Researcher: The surface our binder covers is a set of strands and their adjoining loops on bacterial uL18, a protein of the large ribosomal subunit. The binder is a helical miniprotein of 88 residues.

Target: MIKSVSRNKIRTKRRLRLRKKVLGNAESPRLSIFKSLKYIYIQAIDDAVGNTIVSLTTAAKSFQSENSGLKSFANKDAAKALGTQFAAVLKEKKITRARFDRSGYKYHGTVKELADAIREGGIEV

Starting design: HEEEEEEELAEIILRILAEIERIARYFSENNDDDGFEIQLRTAKDIARNLAENGEYELAIIMLRDFLEELMRALEEEEEEEEEEEHHQ

Predicted structure:
Amino acid sequence: MIKSVSRNKIRTKRRLRLRKKVLGNAESPRLSIFKSLKYIYIQAIDDAVGNTIVSLTTAAKSFQSENSGLKSFANKDAAKALGTQFAAVLKEKKITRARFDRSGYKYHGTVKELADAIREGGIEV
Amino acid sequence: HEEEEEEELAEIILRILAEIERIARYFSENNDDDGFEIQLRTAKDIARNLAENGEYELAIIMLRDFLEELMRALEEEEEEEEEEEHHQ
Repeated sequence: MIKSVSRNKIRTKRRLRLRKKVLGNAESPRLSIFKSLKYIYIQAIDDAVGNTIVSLTTAAKSFQSENSGLKSFANKDAAKALGTQFAAVLKEKKITRARFDRSGYKYHGTVKELADAIREGGIEV
Repeated sequence: HEEEEEEELAEIILRILAEIERIARYFSENNDDDGFEIQLRTAKDIARNLAENGEYELAIIMLRDFLEELMRALEEEEEEEEEEEHHQ
């Protein structure tokens, strides 16, 4: 099979259809998520100035001390705890709306649980 | 002293990022899968914020975990190539 021709064509179509950026601002920041096998990381980003408003992770010692009963820091229970704490921090900063950026992740399982916990904390996502 | 330690940790972060970028680009160019490049954008943003807040070790932990994921994906591709060679 001629890989170079077929691959080049498919890549061009994919870039044109899939590259819709989610952008945030100070009033409705972009929620950016990275998940590994061990930990979950989430940030609220103001793309207008390139500033991170909130940054939390289950890898932090403070999170793990406050959540010592968790069997994993990358499962749905950890996502719920992280999302609840994240929403509380956002509300302390008077932020009640956010734009969820799920680039690179399927919206189910742990990522969905995290988003649901943020919504339950009063953040319009 | 503190500035020297921070420079060493920042250099480690940059080295890991370079390796991640190389592998993520490999998958984008050879498998027409830019999923890892999209994740890398996010990982860069988070690592930068962690470093700016003095949390260099957390940034390194995150990036090493990401690199491990990429290395597993490469290893999985090598196993597929070996299987194809045995069927020829």

How do they meet?

Modeller: Mainly through the binder's second and third helices, which lie over the target's Phe34, Tyr41 and Gln43 and the loop from Ser36 to Tyr39. Every structure, gain, loss and tie here is a computational estimate, not a measurement. Each trial alters the best design so far, which we call the template.

Researcher: The first trial makes two substitutions in the binder's second helix, Arg41Glu and Ile46Phe. Arg41 has no steady contact, while Ile46 rests on the target's Tyr41 and Gln43, with a backbone hydrogen bond to the latter.

Modeller: The pair ranks about level with the template, which stays. In a shifted pose, Glu41 forms a salt bridge with the target's Arg19, and Phe46 spreads over Ser32 to Phe34 and Tyr41 to Gln43. The added contacts bring no net advantage.

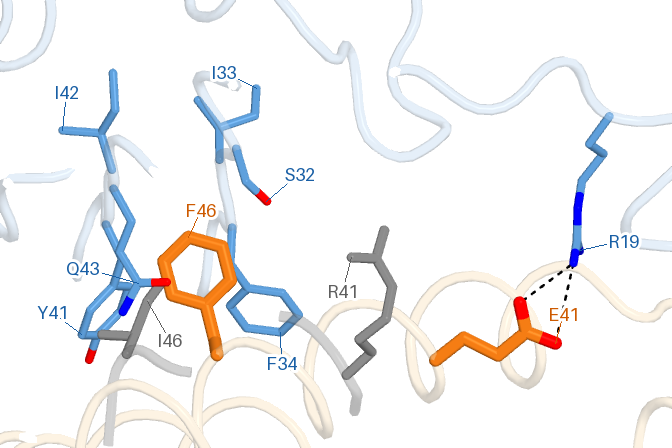
Ile46Phe and Arg41Glu near the target's Arg19, Phe34, Tyr41 and Gln43, with old side chains gray, new ones orange and target residues blue. Only one of the repeated predictions is pictured each time, with dashes for its possible hydrogen bonds; only those that persist from model to model count as bonds in the text.

Researcher: What about Asp34Gln with Asp65Phe? Asp34 is a loop residue without a steady partner, and Asp65, in the third helix, hydrogen-bonds to the target's Ser36.

Modeller: They are predicted to diminish binding sharply, and no reliable pose emerges. Phenylalanine cannot keep that hydrogen bond, a plausible cause, though this trial doesn't separate the substitutions.

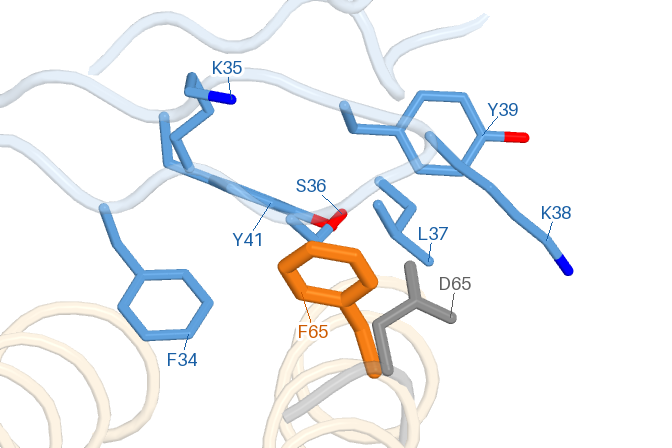
Asp65Phe, overlaid on the template's pose, beside the target's Ser36, Lys38 and Tyr39.

Researcher: Next come Glu2Gln and Leu50Tyr. Glu2, in the first helix, makes no lasting contact; Leu50, in the second, grazes the target's Ser55.

Modeller: This design ranks better and becomes the template. The pose moves and Tyr50 lies against the target's Tyr41, while Gln2 stays unengaged. Packing between the aromatic side chains may help, but neither substitution is tested alone.

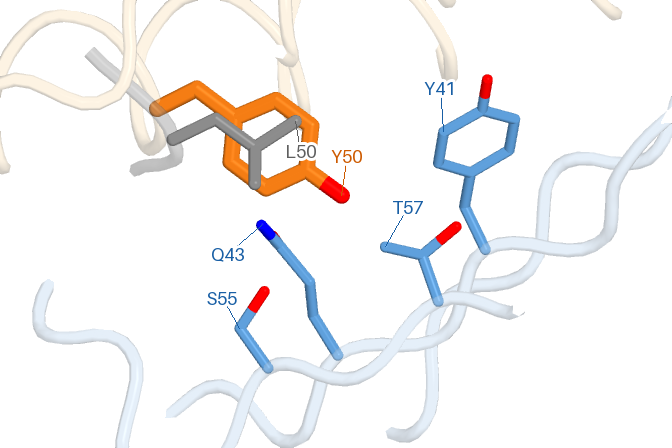
Leu50Tyr with the target's Tyr41, Gln43, Ser55 and Thr57.

Researcher: And Met62Ile, where the third helix sits on the target's Phe34 and Tyr41?

Modeller: Predicted binding is essentially unchanged, so Met62 stays. Isoleucine reaches the same rings, suggesting that either hydrophobic side chain serves. As the pose adjusts, the binder's Asp65 gains a hydrogen bond to the target's Tyr41 but loses packing against Ser36 and Lys38.

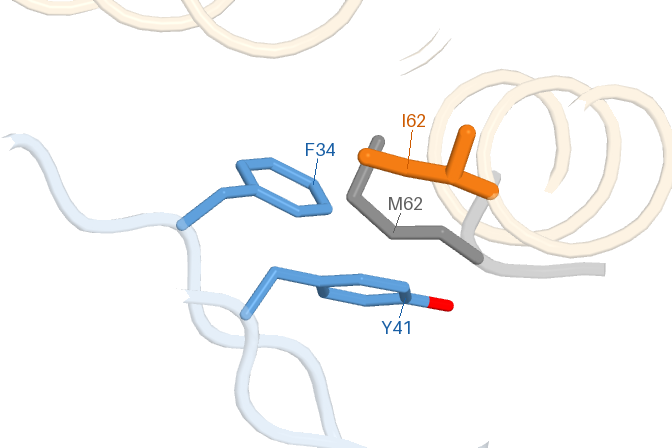
Met62Ile against the target's Phe34 and Tyr41.

Researcher: Take Asp65Asn. The aspartate hydrogen-bonds to the target's Ser36 and also leans on Lys38.

Modeller: It ranks far worse, and the binder has no dependable placement. Asparagine is nearly the same size and can still hydrogen-bond, so the likely loss is the negative charge beside the target's lysine.

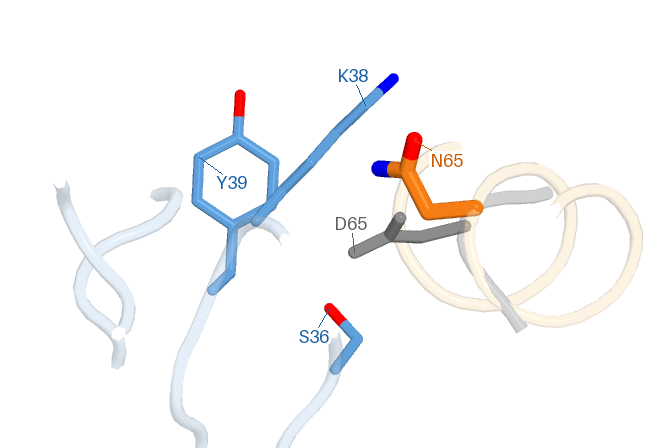
Asp65Asn, overlaid on the template's pose, near the target's Ser36, Lys38 and Tyr39.

Researcher: How does Phe66Gly fare? That third-helix ring packs against the target's Phe34.

Modeller: The ranking hardly moves, and the template is kept. Glycine only brushes Phe34, but the pose shifts and the binder's Gln39 reaches that ring, while its Glu69 meets Ser36. These contacts may compensate.

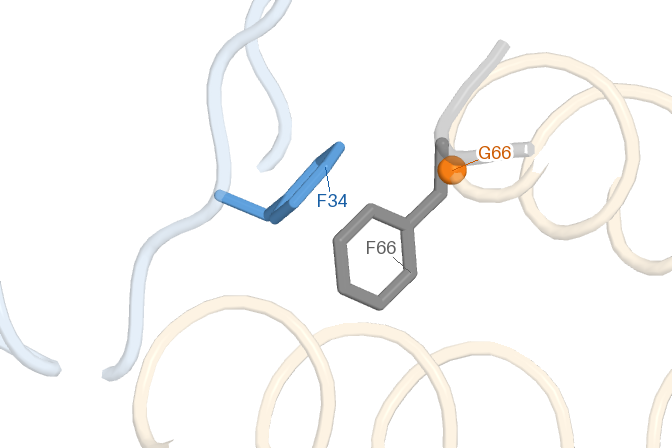
Phe66Gly beside the target's Phe34, with the old binder laid onto the new pose.

Researcher: Then Thr42Ile, in the second helix. Threonine skims the target's Ser32, Ile33, Phe34 and Ser103.

Modeller: No real change in binding is predicted, and Thr42 remains. Despite a shifted pose, isoleucine touches the same residues just as lightly, so its greater hydrophobicity apparently goes unused.

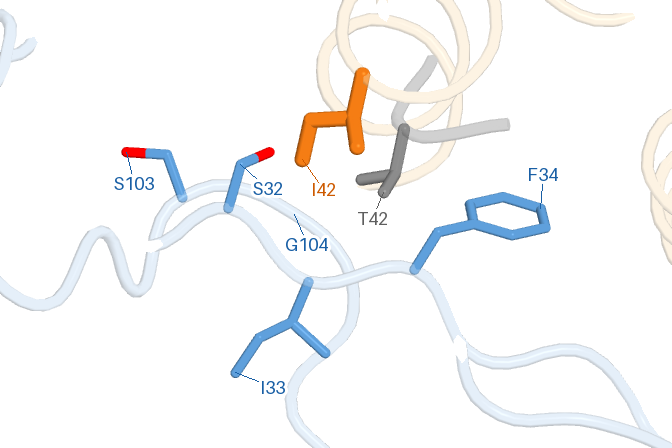
Thr42Ile near the target's Ser32, Ile33, Phe34 and Ser103.

Researcher: What of Ala51Ile? This second-helix alanine has no steady contact with the target.

Modeller: It is predicted to boost binding and is carried forward. Ile51 has no steady contact either, so any effect is presumably indirect. In the new pose, the binder's Asp65 hydrogen-bonds to Tyr41, its Glu69 meets Ser36 and its Arg72 meets Leu37, while its Ala43 leaves Phe34 and its Asp65 leaves Lys38.

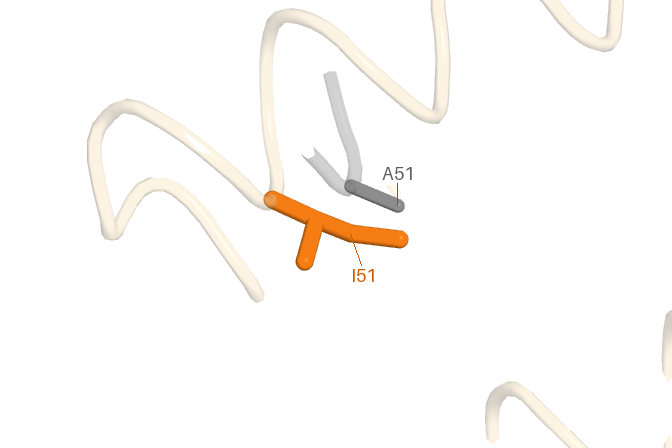
Ala51Ile, with no target residue close enough to draw.

Researcher: Now Leu40Phe with Leu58Ile. Leu40, in the second helix, lacks a stable partner; Leu58, in the third, rests on the target's Ala59 and Ala60.

Modeller: Together they rank worse and are dropped. Phe40 finds no partner, and Ile58 loses the alanines, only grazing the target's Tyr41. The pose shifts, breaking a salt bridge from the binder's Glu68 to Lys38. Isoleucine's branching near the backbone may fit poorly, though Phe40 could also be responsible.

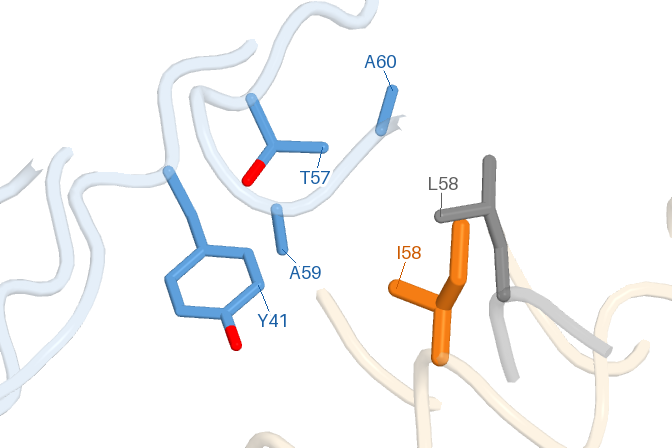
Leu58Ile with the target's Tyr41, Thr57, Ala59 and Ala60.

Researcher: What does Ile61Leu do? The isoleucine, in the third helix, lies against the target's Tyr39.

Modeller: It is predicted to diminish binding greatly. Leucine still touches Tyr39, but the binder's Glu68, Glu69 and Arg72 lose their respective contacts with Lys38, Ser36 and Leu37. Since the two side chains are isomers, I infer that precise shape here helps seat the helix along the target's loop.

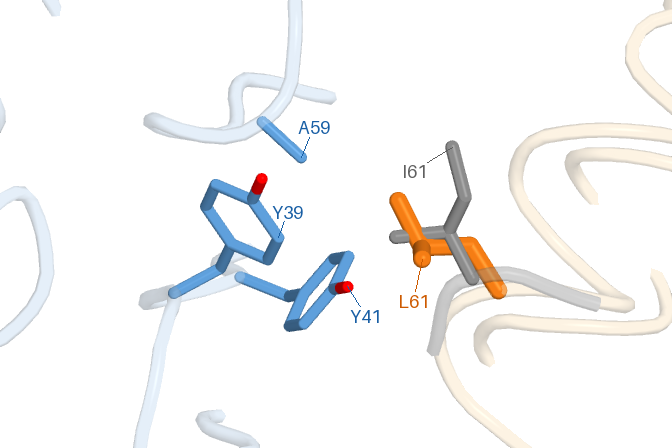
Ile61Leu beside the target's Tyr39, Tyr41 and Ala59.

Researcher: Consider Lys44Ile, at a second-helix position with no lasting target contact.

Modeller: It ties with the template, roughly, and isn't kept. The pose shifts, but isoleucine gains no partner, so the charge here seems to matter little.

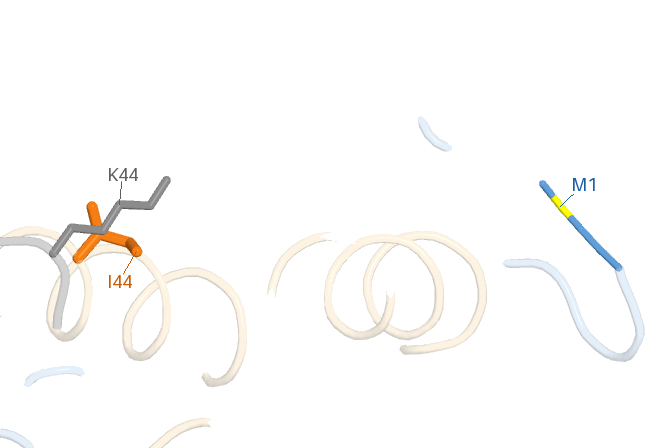
Lys44Ile with the target's Met1.

Researcher: Next, Asp45Ser with Ile46Phe. Asp45 just brushes the target's Gln43, and Ile46 packs against Tyr41 and Gln43.

Modeller: The combination ranks better and is the new template. Ser45 hydrogen-bonds to Gln43, and Phe46 covers Ser32 to Phe34 and Tyr41 to Gln43. As the pose shifts, the binder's Asp65 gains a salt bridge to Lys38, while contacts with the target's Ser103 and Tyr105 are lost. Phe46 gave no gain alongside Glu41 in the starting design, so its value may depend on a small polar neighbour or the intervening substitutions.

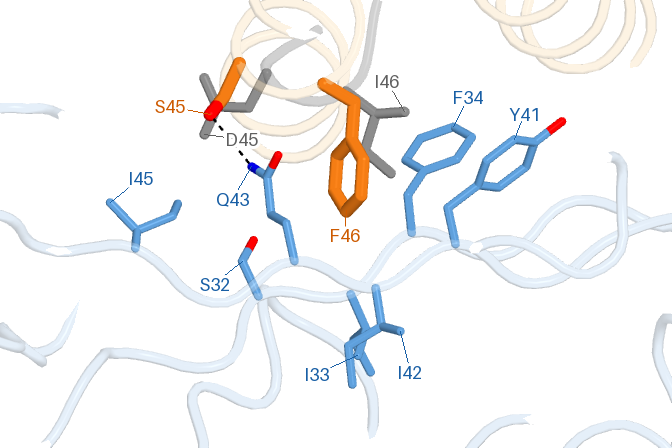
Ile46Phe and Asp45Ser over the target's Ser32, Ile33, Phe34, Tyr41, Ile42 and Gln43.

Researcher: And Leu58Phe with Asp65Asn? Leu58 now touches the target's Thr57 and Ala59, and Asp65 has its hydrogen bond to Ser36 and salt bridge to Lys38.

Modeller: Predicted binding is much diminished. Phe58 keeps those contacts and adds Ala60, but Asn65 only skims the target's loop, and in the shifted pose the binder's Ser45 loses its bond to Gln43. Asn65 alone was damaging earlier, making the lost charge the likelier cause.

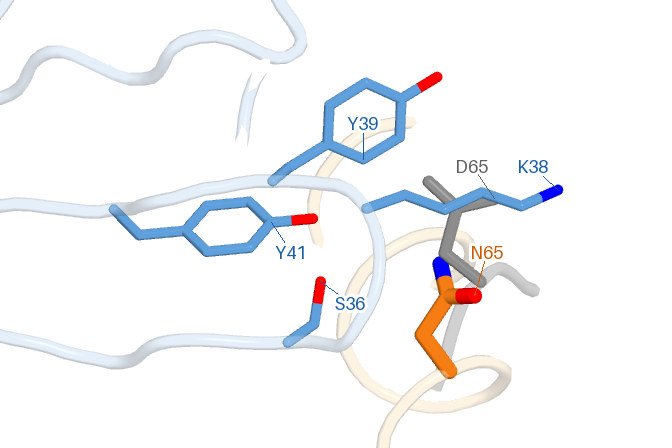
Asp65Asn near the target's Ser36, Lys38, Tyr39 and Tyr41.

Researcher: What about His87Asn, in the binder's tail, which has no steady contact?

Modeller: It ranks much the same, so His87 stays. The pose moves, but asparagine is equally unengaged.

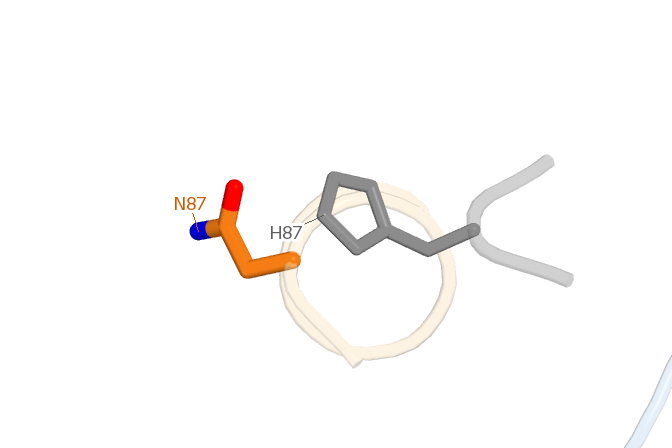
His87Asn, with the old binder laid onto the new pose and no target residue near enough to draw.

Researcher: Then Ser28Ala with Asp65Glu. Ser28, in the first helix, has no regular partner, while Asp65 bonds to the target's Ser36 and Lys38.

Modeller: The predicted effect on binding is neutral, and the template stands. Ala28 makes no steady contact. Glu65 packs against Ser36 and Lys38 without the hydrogen bond or salt bridge, which suggests that a negative charge near this loop matters more than the exact bonds.

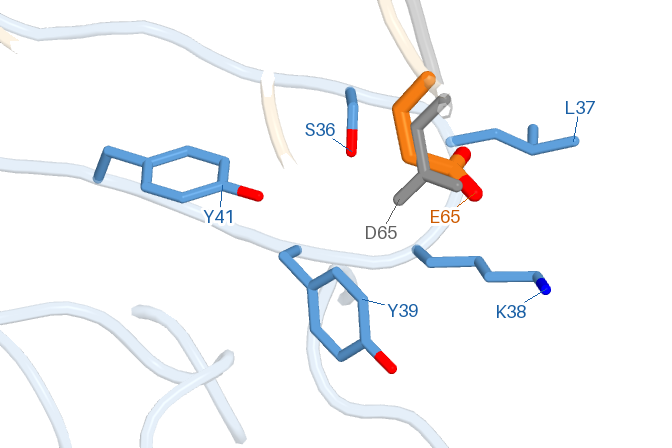
Asp65Glu along the target's loop from Ser36 to Tyr39, with Tyr41.

Researcher: How about Asp65Phe alone, replacing that same partner of the target's Ser36 and Lys38?

Modeller: It ranks far worse, with no trustworthy pose. This substitution is thus enough for a large drop, probably because a bulky, uncharged ring suits that polar spot poorly.

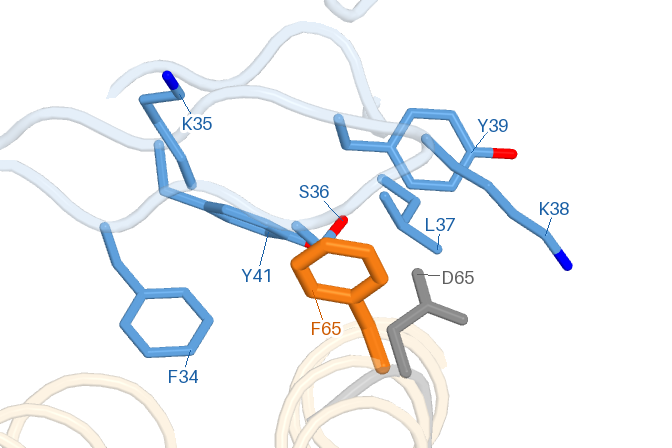
Asp65Phe, overlaid on the template's pose, among the target's Ser36, Lys38, Tyr39 and Tyr41.

Researcher: And Glu81Leu, far along the third helix, where glutamate has no steady contact?

Modeller: Predicted binding holds about even, and Glu81 is retained. Leucine likewise finds nothing lasting to pack against.

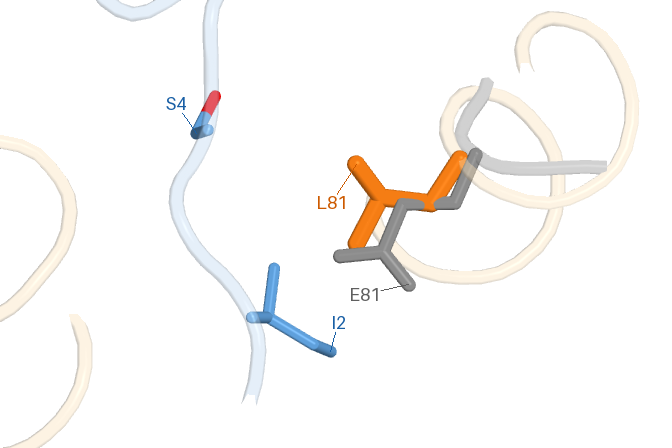
Glu81Leu with the target's Ile2 and Ser4, the old binder laid onto the new pose.

Researcher: Now Phe46Pro with Phe66Tyr. Phe46 spans the target's strands around Phe34 and Tyr41, and Phe66 touches Phe34.

Modeller: These are predicted to diminish binding substantially. Tyr66 still meets Phe34, but Pro46 reaches only Gln43. The pose shifts, and the binder's Tyr50 leaves Tyr41 while its Asp65 loses the salt bridge. I suspect proline, which removes the ring and can distort a helix, although it isn't tested alone.

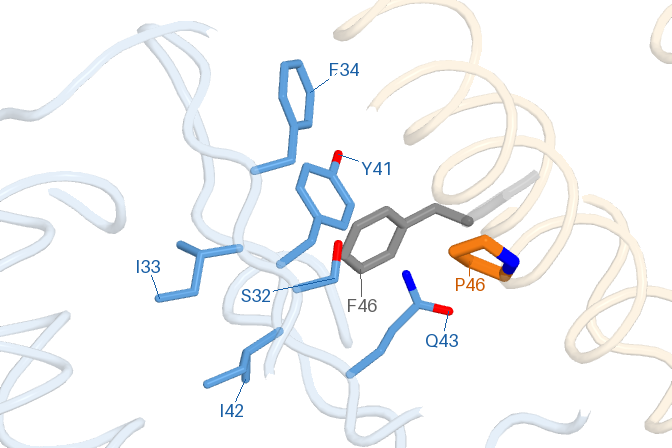
Phe46Pro over the target's Ser32, Ile33, Phe34, Tyr41, Ile42 and Gln43.

Researcher: Which design is best overall?

Modeller: The one carrying Glu2Gln, Asp45Ser, Ile46Phe, Leu50Tyr and Ala51Ile. It ranks far better than the start, with a confidently predicted interface.

Final design: HQEEEEEELAEIILRILAEIERIARYFSENNDDDGFEIQLRTAKSFARNYIENGEYELAIIMLRDFLEELMRALEEEEEEEEEEEHHQ

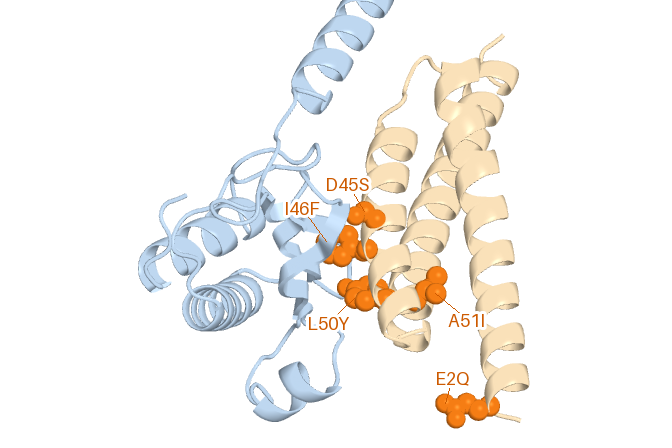
The final complex, with the target pale blue, the binder pale orange and side chains that differ from the start as orange spheres.

Researcher: So what does this target want from a binder?

Modeller: The predictions favor hydrophobic cover over the target's Phe34 and Tyr41, supplied by the binder's Phe46, Tyr50 and Met62, with Ser45 hydrogen-bonding to Gln43. The substitutions at 45, 46 and 50 gained only in pairs, so their separate worth is uncertain. Binder position 62 also accepts isoleucine, Phe66 appears dispensable, and Ile51 seems to help indirectly.

The clearest preferences lie along the target's loop: isoleucine at binder position 61 against Tyr39, and an acidic side chain at 65 beside Ser36 and Lys38. The predictions argue against leucine at 61 and asparagine or phenylalanine at 65, and, less certainly, against proline at 46 and isoleucine in place of Leu58.